Target, a LytTR family DNA-binding domain-containing protein from Enterococcus (possibly a single domain of it): MKDSQTEKNQIQKVLNSCHQKTFIDRLPNQRHLSFLMGSRSIRVDISTIYFIETSPTPHKLILYGEDIMYEFYGKMDDLTDEYPELLRVHKSFLINPHQIKSIDYKSRTIIFPEEYSCNFPLVKTKLLKKMFHN

Starting binder, a nanobody: EVQLVESGGGLVQPGGSLRLSCAASGYTSNIIRVGWYRQAPGKGREFVAAIIVDVDERYADSVKGRFTISRDNSKNTVYLQMNSLRAEDTAVYYCAAIVAGRGFRAYWGQGTQVTVSS

Here is the predicted structure of the unmutated complex.
Amino acid sequence: MKDSQTEKNQIQKVLNSCHQKTFIDRLPNQRHLSFLMGSRSIRVDISTIYFIETSPTPHKLILYGEDIMYEFYGKMDDLTDEYPELLRVHKSFLINPHQIKSIDYKSRTIIFPEEYSCNFPLVKTKLLKKMFHN
Amino acid sequence: EVQLVESGGGLVQPGGSLRLSCAASGYTSNIIRVGWYRQAPGKGREFVAAIIVDVDERYADSVKGRFTISRDNSKNTVYLQMNSLRAEDTAVYYCAAIVAGRGFRAYWGQGTQVTVSS
């Protein structure tokens, strides 16, 4: 027979966790980017994403983030449409502006943590300066 | 600071039309994208349409040919003309503005209910 007090304590821990998730889910912004990888549905917290790029493999994308890397089927335009929190800087790159570590304007390179980087075209220079440096 | 107010939702019969408005106020000169999203009961948020600076308008496949997004810069307002409405278009419709001028921020409106029912 289970201990009623121990069960109530476990339920309270679950409720506290659910309360935090419910509060986050109530915000109008999506907090997660979702995709299928084989038979699994993967959810990634958008705040942990550095950027997404087109894969050399046709019809696939590669997501880089905090201690994660995923390759999955997807279209860059679909992600750009669905996730306004991310910035399309290049036909091949969709970035998280809040994860930018530095921008090298001479080489036109955006530097993320863990030494990840991607390029941007000259026409995006003014936008990136305005966004990143005020 | 950008504030967005949606309006124009309501009850309409299948095949009918509605026009949604998203009025923007505040620091609107650095808006680079305005989009419409919808959320039906028990479902996640779904992209509907967007106007993007220097890029053609974008539409979800499910609304192409039926919905038209447009902008009236003199009123800082974006419209979503919804024609040939179907029951599956029933949702709360939200507009979102992406501002890139002092950082990068997404601002969302409060939503407007669209109900398509006979």
């Amino acid at each position: 027979m289970k201990d009623s007090q121990t069960e109530k304590n476990q339920i309270q821990k679950v409720l506290n966790s659910c309360h935090q998730k419910t509060f986050i889910d109530r915000l109008p912004n999506q907090r997660h980017l979702s995709f299928l990888m084989g038979s699994r549905s993967i959810r990634v917290d958008i705040s942990t994403i550095y950027f997404i790029e087109t894969s050399p493999t046709p019809h696939k994308l590669i997501l880089y983030g905090e201690d994660i890397m995923y390759e999955f089927y997807g279209k860059m335009d679909d992600l750009t449409d669905e996730y306004p929190e991310l910035l399309r800087v290049h036909k091949s790159f969709l970035i998280n502006p809040h994860q930018i570590k530095s921008i090298d304007y001479k080489s036109r390179t955006i530097i993320f943590p863990e030494e990840y980087s991607c390029n941007f075209p000259l026409v995006k220079t003014k936008l990136l300066k305005k966004m990143f440096h005020n | 600071e950008v504030q967005l107010v949606e309006s124009g939702g309501g009850l309409v019969q299948p095949g009918g039309s509605l026009r949604l408005s998203c009025a923007a106020s505040g620091y609107t000169s650095n808006i680079i994208r305005v989009g419409w999203y919808r959320q039906a009961p028990g479902k996640g948020r779904e992209f509907v349409a967007a106007i993007i600076v220097d890029v053609d308008e974008r539409y979800a496949d499910s609304v192409k040919g039926r919905f038209t997004i447009s902008r009236d810069n003199s009123k800082n307002t974006v419209y979503l003309q919804m024609n040939s409405l179907r029951a599956e278009d029933t949702a709360v419709y939200y507009c979102a503005a992406i501002v890139a001028g002092r950082g990068f921020r997404a601002y969302w409106g409060q939503g407007t209910q669209v109900t398509v029912s006979s």

Residues are numbered sequentially along each chain, without an antibody numbering scheme. All structures and binding effects here are computed, and none has been measured.

The site on the target centres on an acidic helical stretch (Asp77, Thr80, Asp81, Glu82), the loop from Tyr83 to Leu86, and the strand residue Leu87. It extends to helical Pro97, His98, Leu127, Lys130 and Met131, and to loops around Pro28 and Asn134. The nanobody engages it with all three CDRs and with framework residues, including Tyr37, Arg45, Phe47 and Trp108. Each variant is an edit of the incumbent, the best binder so far, and is compared with it.

## Variant 1: Arg33 to Asp

If Arg33 to Asp is engineered into this binder, the target is predicted to find it a far looser partner. In CDR1, Arg33 hydrogen-bonds to the backbone of the target's Thr80 and Asp81 and forms a salt bridge with Asp81. The variant has no reliable bound structure, so the explanation is an inference: aspartate cannot donate those hydrogen bonds, and it brings negative charge toward an acidic surface. The starting design remains the incumbent.

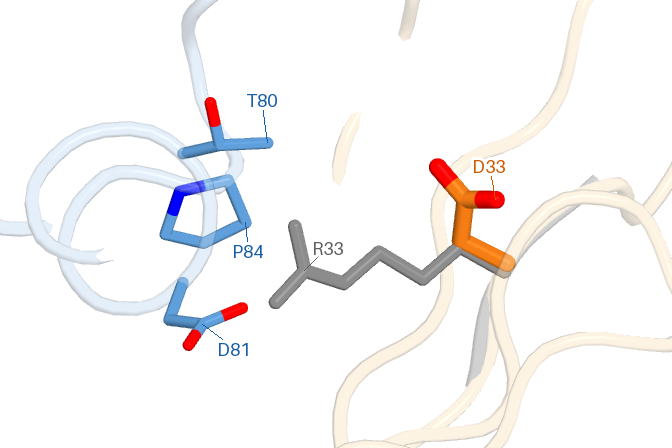
Arg33 to Asp, overlaid on the earlier pose near the target's Thr80, Asp81 and Pro84, with the old side chain gray, the new one orange and target residues blue. Here and below, any dashes link polar atoms that lie close in one sampled model; only those that persist from model to model count as bonds in the text.

## Variant 2: Arg33 to Gln

For binding to the target, Arg33 to Gln is predicted to be very harmful. Glutamine is neutral and can donate hydrogen bonds, yet it too leaves the binding mode uncertain. Charge repulsion therefore cannot account for both results. The position probably needs arginine's reach and positive charge to engage the target's Thr80 and Asp81. The edit is dropped.

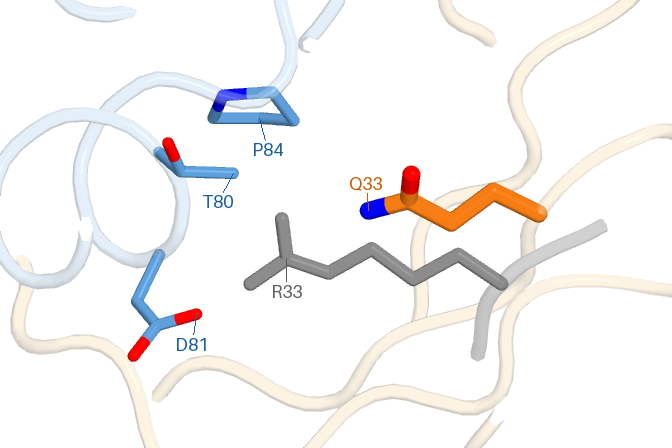
Arg33 to Gln, with the target's Thr80, Asp81 and Pro84.

## Variant 3: Arg58 to Lys

On the matter of Arg58 to Lys, predicted binding suffers badly. Arg58, in CDR2, lies against the target's Asp77 and Asp81 and makes a salt bridge with the latter. Lysine keeps the charge, but no dependable complex emerges. This suggests that geometry also matters, since arginine's flat guanidinium group reaches farther and offers more hydrogen bonds than lysine's amine. Arg58 stays.

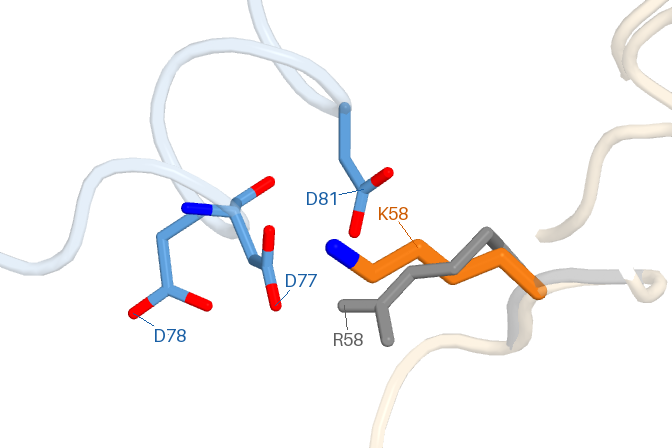
Arg58 to Lys, overlaid on the earlier pose beside the target's Asp77, Asp78 and Asp81.

## Variant 4: Arg58 to Trp

Expected effect on affinity, Arg58 to Trp: strongly detrimental. Tryptophan offers a broad flat surface but cannot form the salt bridge with the target's Asp81, and the variant cannot be placed on the target with any certainty. A bulky, neutral ring seems a poor match for these carboxylates. The incumbent stands.

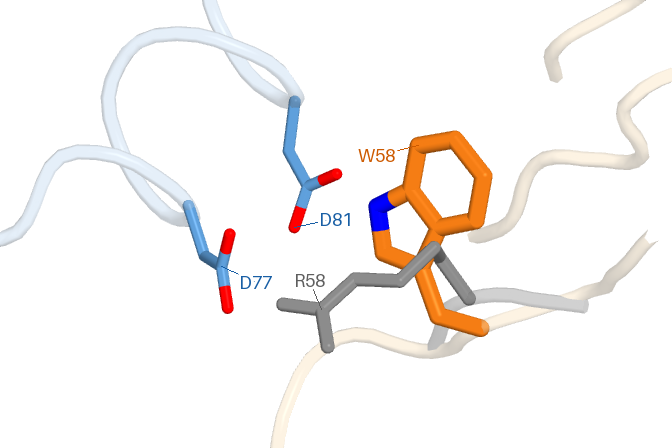
Arg58 to Trp, overlaid on the earlier pose beside the target's Asp77 and Asp81.

## Variant 5: Ile98 to Leu

Ile98 to Leu greatly weakens predicted binding. The binder's Ile98, in CDR3, rests against the target's Pro84. Leucine is equally large and similarly hydrophobic, but the variant settles into no convincing arrangement. Isoleucine's branch close to the backbone may fit the proline or support the base of the loop, though that contact alone hardly explains so large a loss. Ile98 stays.

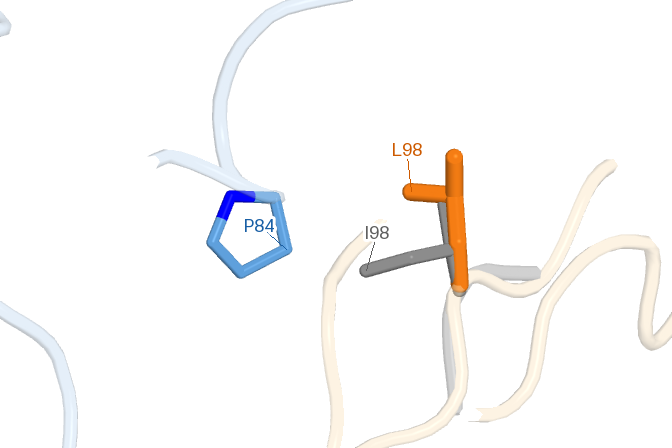
Ile98 to Leu, overlaid on the earlier pose at the target's Pro84.

## Variant 6: Ile98 to Arg

With Ile98 to Arg built in, the target is expected to find the binder a much looser partner. A long, charged side chain replaces the compact nonpolar contact with the target's Pro84, and again there is no trustworthy complex. Taken with the leucine result, this points to a position that is sensitive to shape. The starting design is still the incumbent.

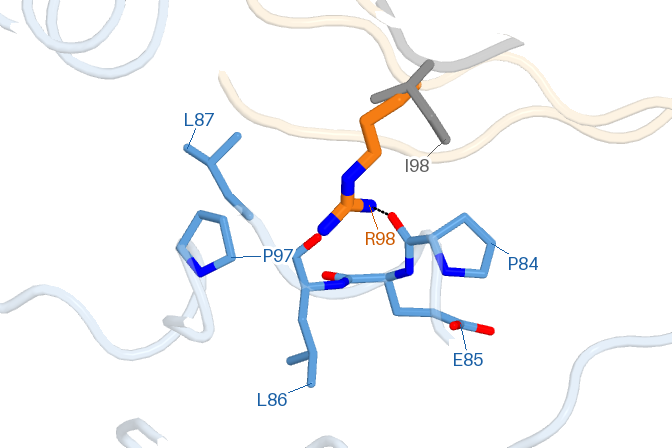
Ile98 to Arg, with the target's Pro84, Glu85, Leu86, Leu87 and Pro97.

## Variant 7: Arg105 to Tyr

For predicted binding, Arg105 to Tyr is beneficial. Neither the old nor the new side chain at this CDR3 position makes a lasting contact with the target, so the contacts do not explain the gain. An effect on the loop's conformation is possible but unproven. Tyr105 is carried forward in the new incumbent.

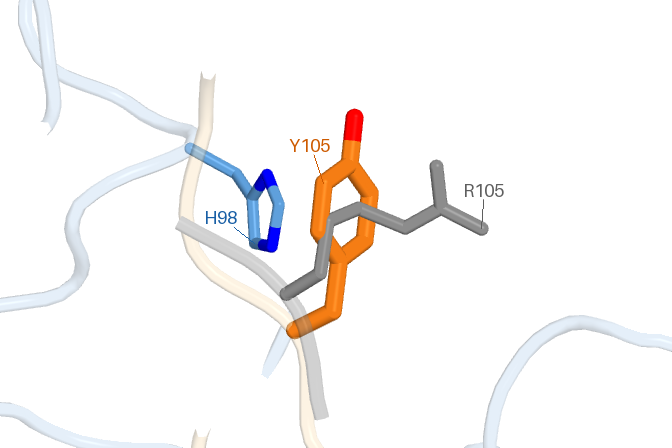
Arg105 to Tyr, shown with the target's His98.

## Variant 8: Gly101 to Leu

With Gly101 to Leu, modelled binding improves. Glycine at this CDR3 position only grazes the target's Lys130 and Met131, and leucine does the same. No new contact accounts for the result, but replacing glycine restricts the backbone and may help hold the loop in its bound shape. Leu101 joins Tyr105 in the incumbent.

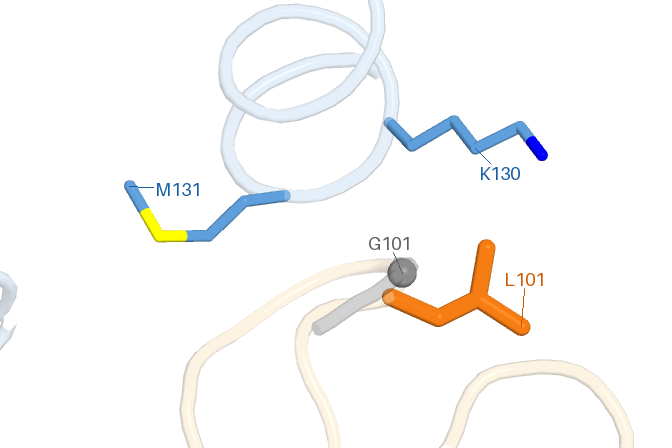
Gly101 to Leu near the target's Lys130 and Met131, with the old binder overlaid on the new pose.

## Variant 9: Arg58 to Asn

Predicted effect on affinity, Arg58 to Asn: detrimental. Asparagine hydrogen-bonds to the target's Asp81 but gives up the salt bridge and the contact with Asp77. The binder's Arg33 also loses its hydrogen bonds to the backbone of Thr80 and Asp81, so the two arginines may work together. As with lysine and tryptophan, the replacement seems to lack arginine's combination of charge and shape. The edit is not kept.

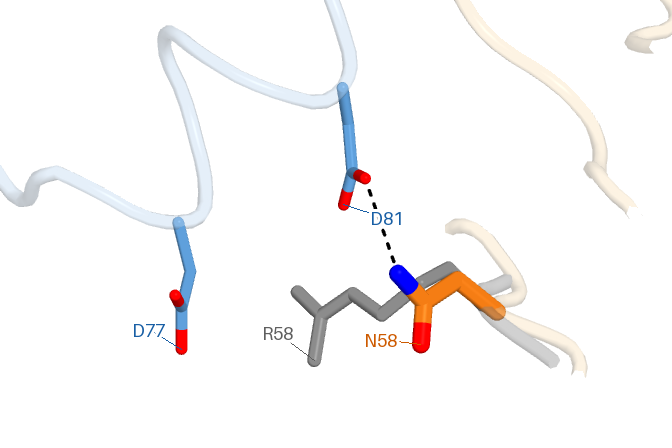
Arg58 to Asn, with the target's Asp77 and Asp81.

## Variant 10: Phe104 to Leu

Phe104 to Leu is predicted to weaken binding severely. Phe104, in CDR3, nestles among the target's Glu85, Leu87, Pro97 and Met131, while its backbone hydrogen-bonds to His98. Leucine keeps that bond and the contacts with Leu87 and Pro97, but no longer reaches Glu85 or Met131. Nearby, the binder's Ala100 loses Met131, although Tyr105 gains contact with the target's His98. The smaller side chain probably underfills the pocket, and the incumbent is retained.

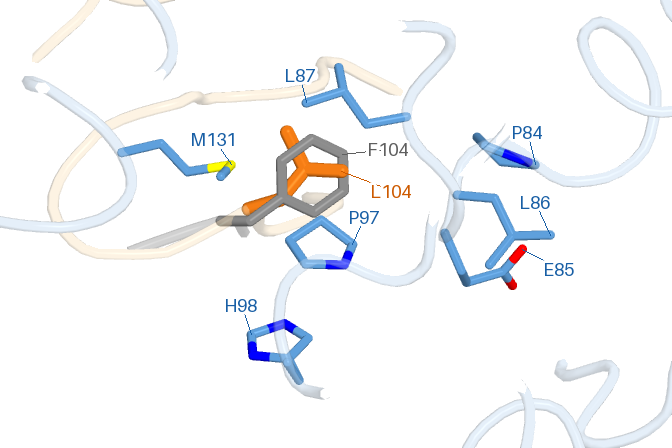
Phe104 to Leu, among the target's Pro84 to Leu87, Pro97, His98 and Met131.

## Variant 11: Phe104 to Tyr and Ala106 to Val

If Phe104 to Tyr and Ala106 to Val are introduced together, the target is predicted to find the binder a tighter partner. Tyrosine preserves phenylalanine's contacts and adds hydrogen bonds to the backbone of the target's Pro84 and Leu86, as suits a ring tipped with a hydroxyl. Valine, also in CDR3, meets Pro84, where alanine had no persistent contact. Both changes are plausible contributors, but neither is tested alone, so the credit belongs to the pair. Both enter the incumbent.

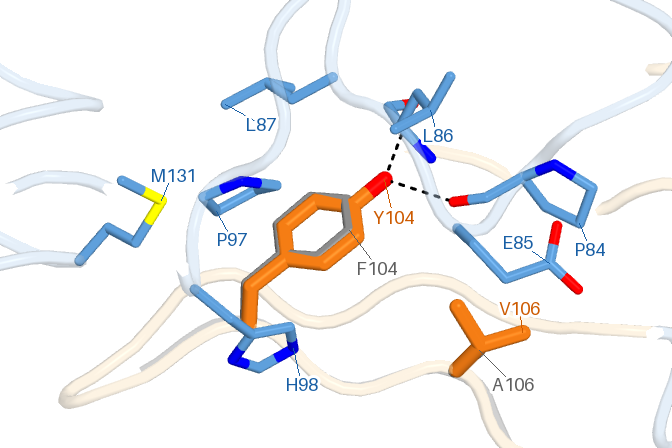
Phe104 to Tyr and Ala106 to Val, with the target's Pro84 to Leu87, Pro97, His98 and Met131.

## Variant 12: Leu101 to Met

For binding to the target, Leu101 to Met is computed to be of little consequence. Methionine settles against the target's Lys130, where leucine only brushes Lys130 and Met131. Meanwhile, the binder's Ile32 loses its contact with the target's Leu127, and the two changes may offset each other. Leu101 stays.

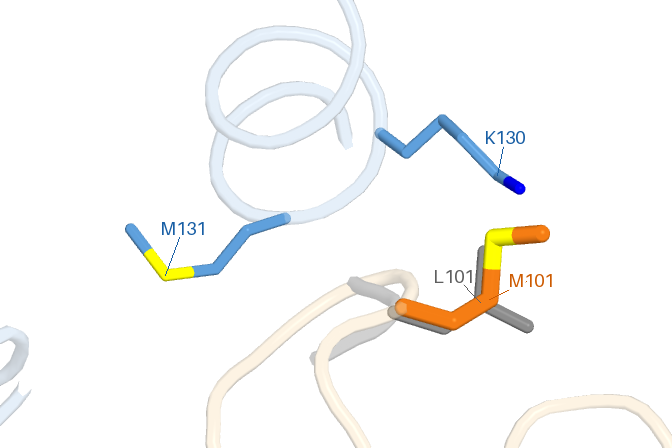
Leu101 to Met, beside the target's Lys130 and Met131.

## Variant 13: Tyr104 to Leu

As for Tyr104 to Leu, predicted binding suffers heavily. Leucine retains the target's Leu87 and Pro97 and the backbone bond to His98, but loses Glu85, Met131 and the hydrogen bonds to Pro84 and Leu86. The binder's Tyr37, Ala100 and Trp108 also lose contact with the target's Glu82, Met131 and Pro28, respectively. A new salt bridge from Arg58 to the target's Asp77, and a backbone bond from Arg102 to its Met131, do not compensate. This repeats the earlier leucine result and strengthens the case for an aromatic ring. Tyr104 is kept.

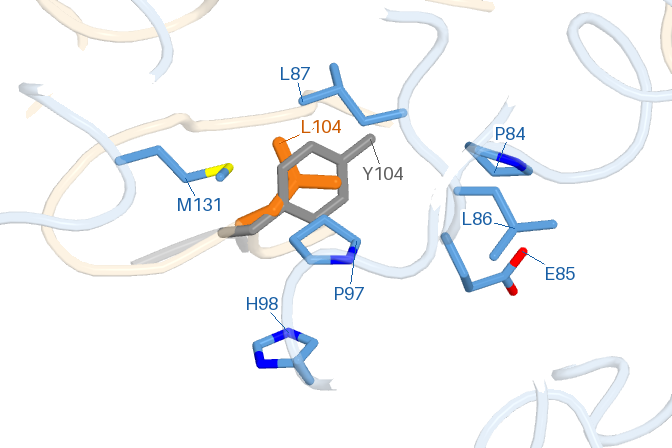
Tyr104 to Leu, among the target's Pro84 to Leu87, Pro97, His98 and Met131.

## Variant 14: Val55 to Glu

Effect on affinity, Val55 to Glu: essentially none expected. Valine at this CDR2 position has no regular contact with the target, and glutamate only skims the target's Lys124. The binder's Arg58 gains a salt bridge with Asp77, without a clear benefit. The position appears too peripheral for the added charge to matter, and the incumbent is unchanged.

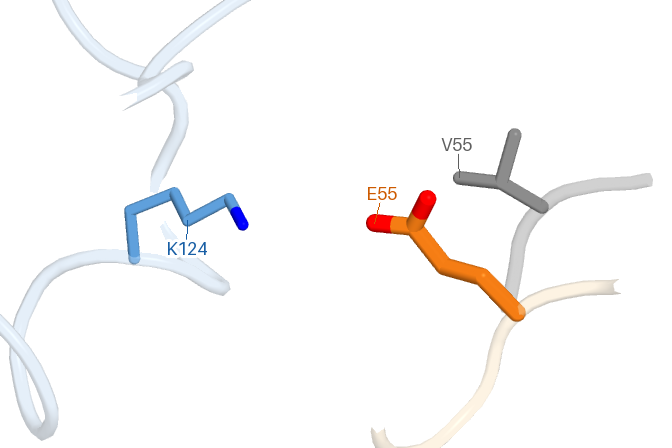
Val55 to Glu, near the target's Lys124.

## Variant 15: Leu101 to Ile

Leu101 to Ile has no appreciable effect on predicted binding. Like leucine, isoleucine makes only glancing contact with the target's Lys130 and Met131. The binder's Tyr37 and Phe47 lose their contacts with the target's Glu82, at no evident cost. Leucine, methionine and isoleucine perform alike here, consistent with the idea that having a side chain matters more than its exact shape. Leu101 is retained.

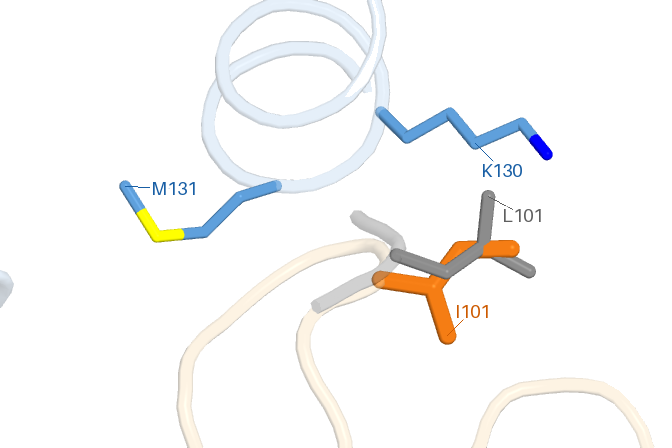
Leu101 to Ile, beside the target's Lys130 and Met131.

## The final design

The best design is variant 11, which carries Gly101 to Leu, Phe104 to Tyr, Arg105 to Tyr and Ala106 to Val, all in CDR3. It is predicted to bind far better than the start, and its interface is modelled with confidence.

Final sequence: EVQLVESGGGLVQPGGSLRLSCAASGYTSNIIRVGWYRQAPGKGREFVAAIIVDVDERYADSVKGRFTISRDNSKNTVYLQMNSLRAEDTAVYYCAAIVALRGYYVYWGQGTQVTVSS

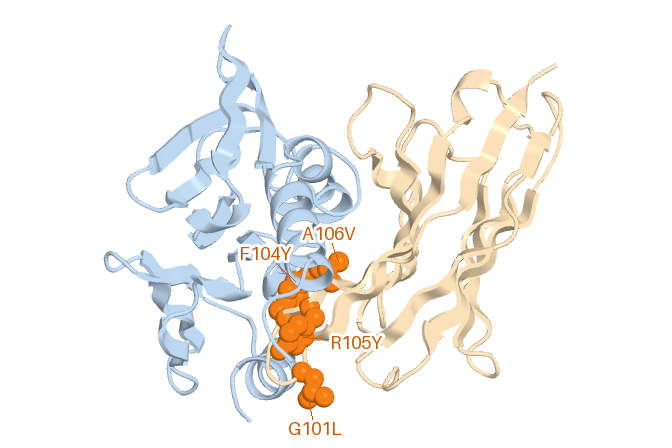
The whole final complex, with the target pale blue, the binder pale orange and side chains that differ from the start as orange spheres.

## What this target wants

The predictions favor arginine at binder positions 33 and 58, facing the target's acidic helix. In the final design, Arg33 binds the backbone of Thr80 and Asp81, while Arg58 lies against Asp77 and forms a salt bridge with Asp81.

They also favor an aromatic ring at position 104, in the pocket lined by the target's Glu85, Leu87, Pro97 and Met131. The best combination tried is Tyr104 with Val106, which joins the binder's Ile98, Tyr37 and Trp108 around the target's Pro84. The framework contacts are extensive, but no edit tests them. Away from the core, the predictions prefer tyrosine to arginine at 105 and a hydrophobic side chain to glycine at 101, while position 55 accepts valine or glutamate.

The changes to avoid, on these predictions, are aspartate or glutamine at 33, lysine, tryptophan or asparagine at 58, leucine or arginine at 98, and leucine at 104. Even conservative swaps, such as Arg58 to Lys and Ile98 to Leu, carry a large predicted cost at the heart of this interface.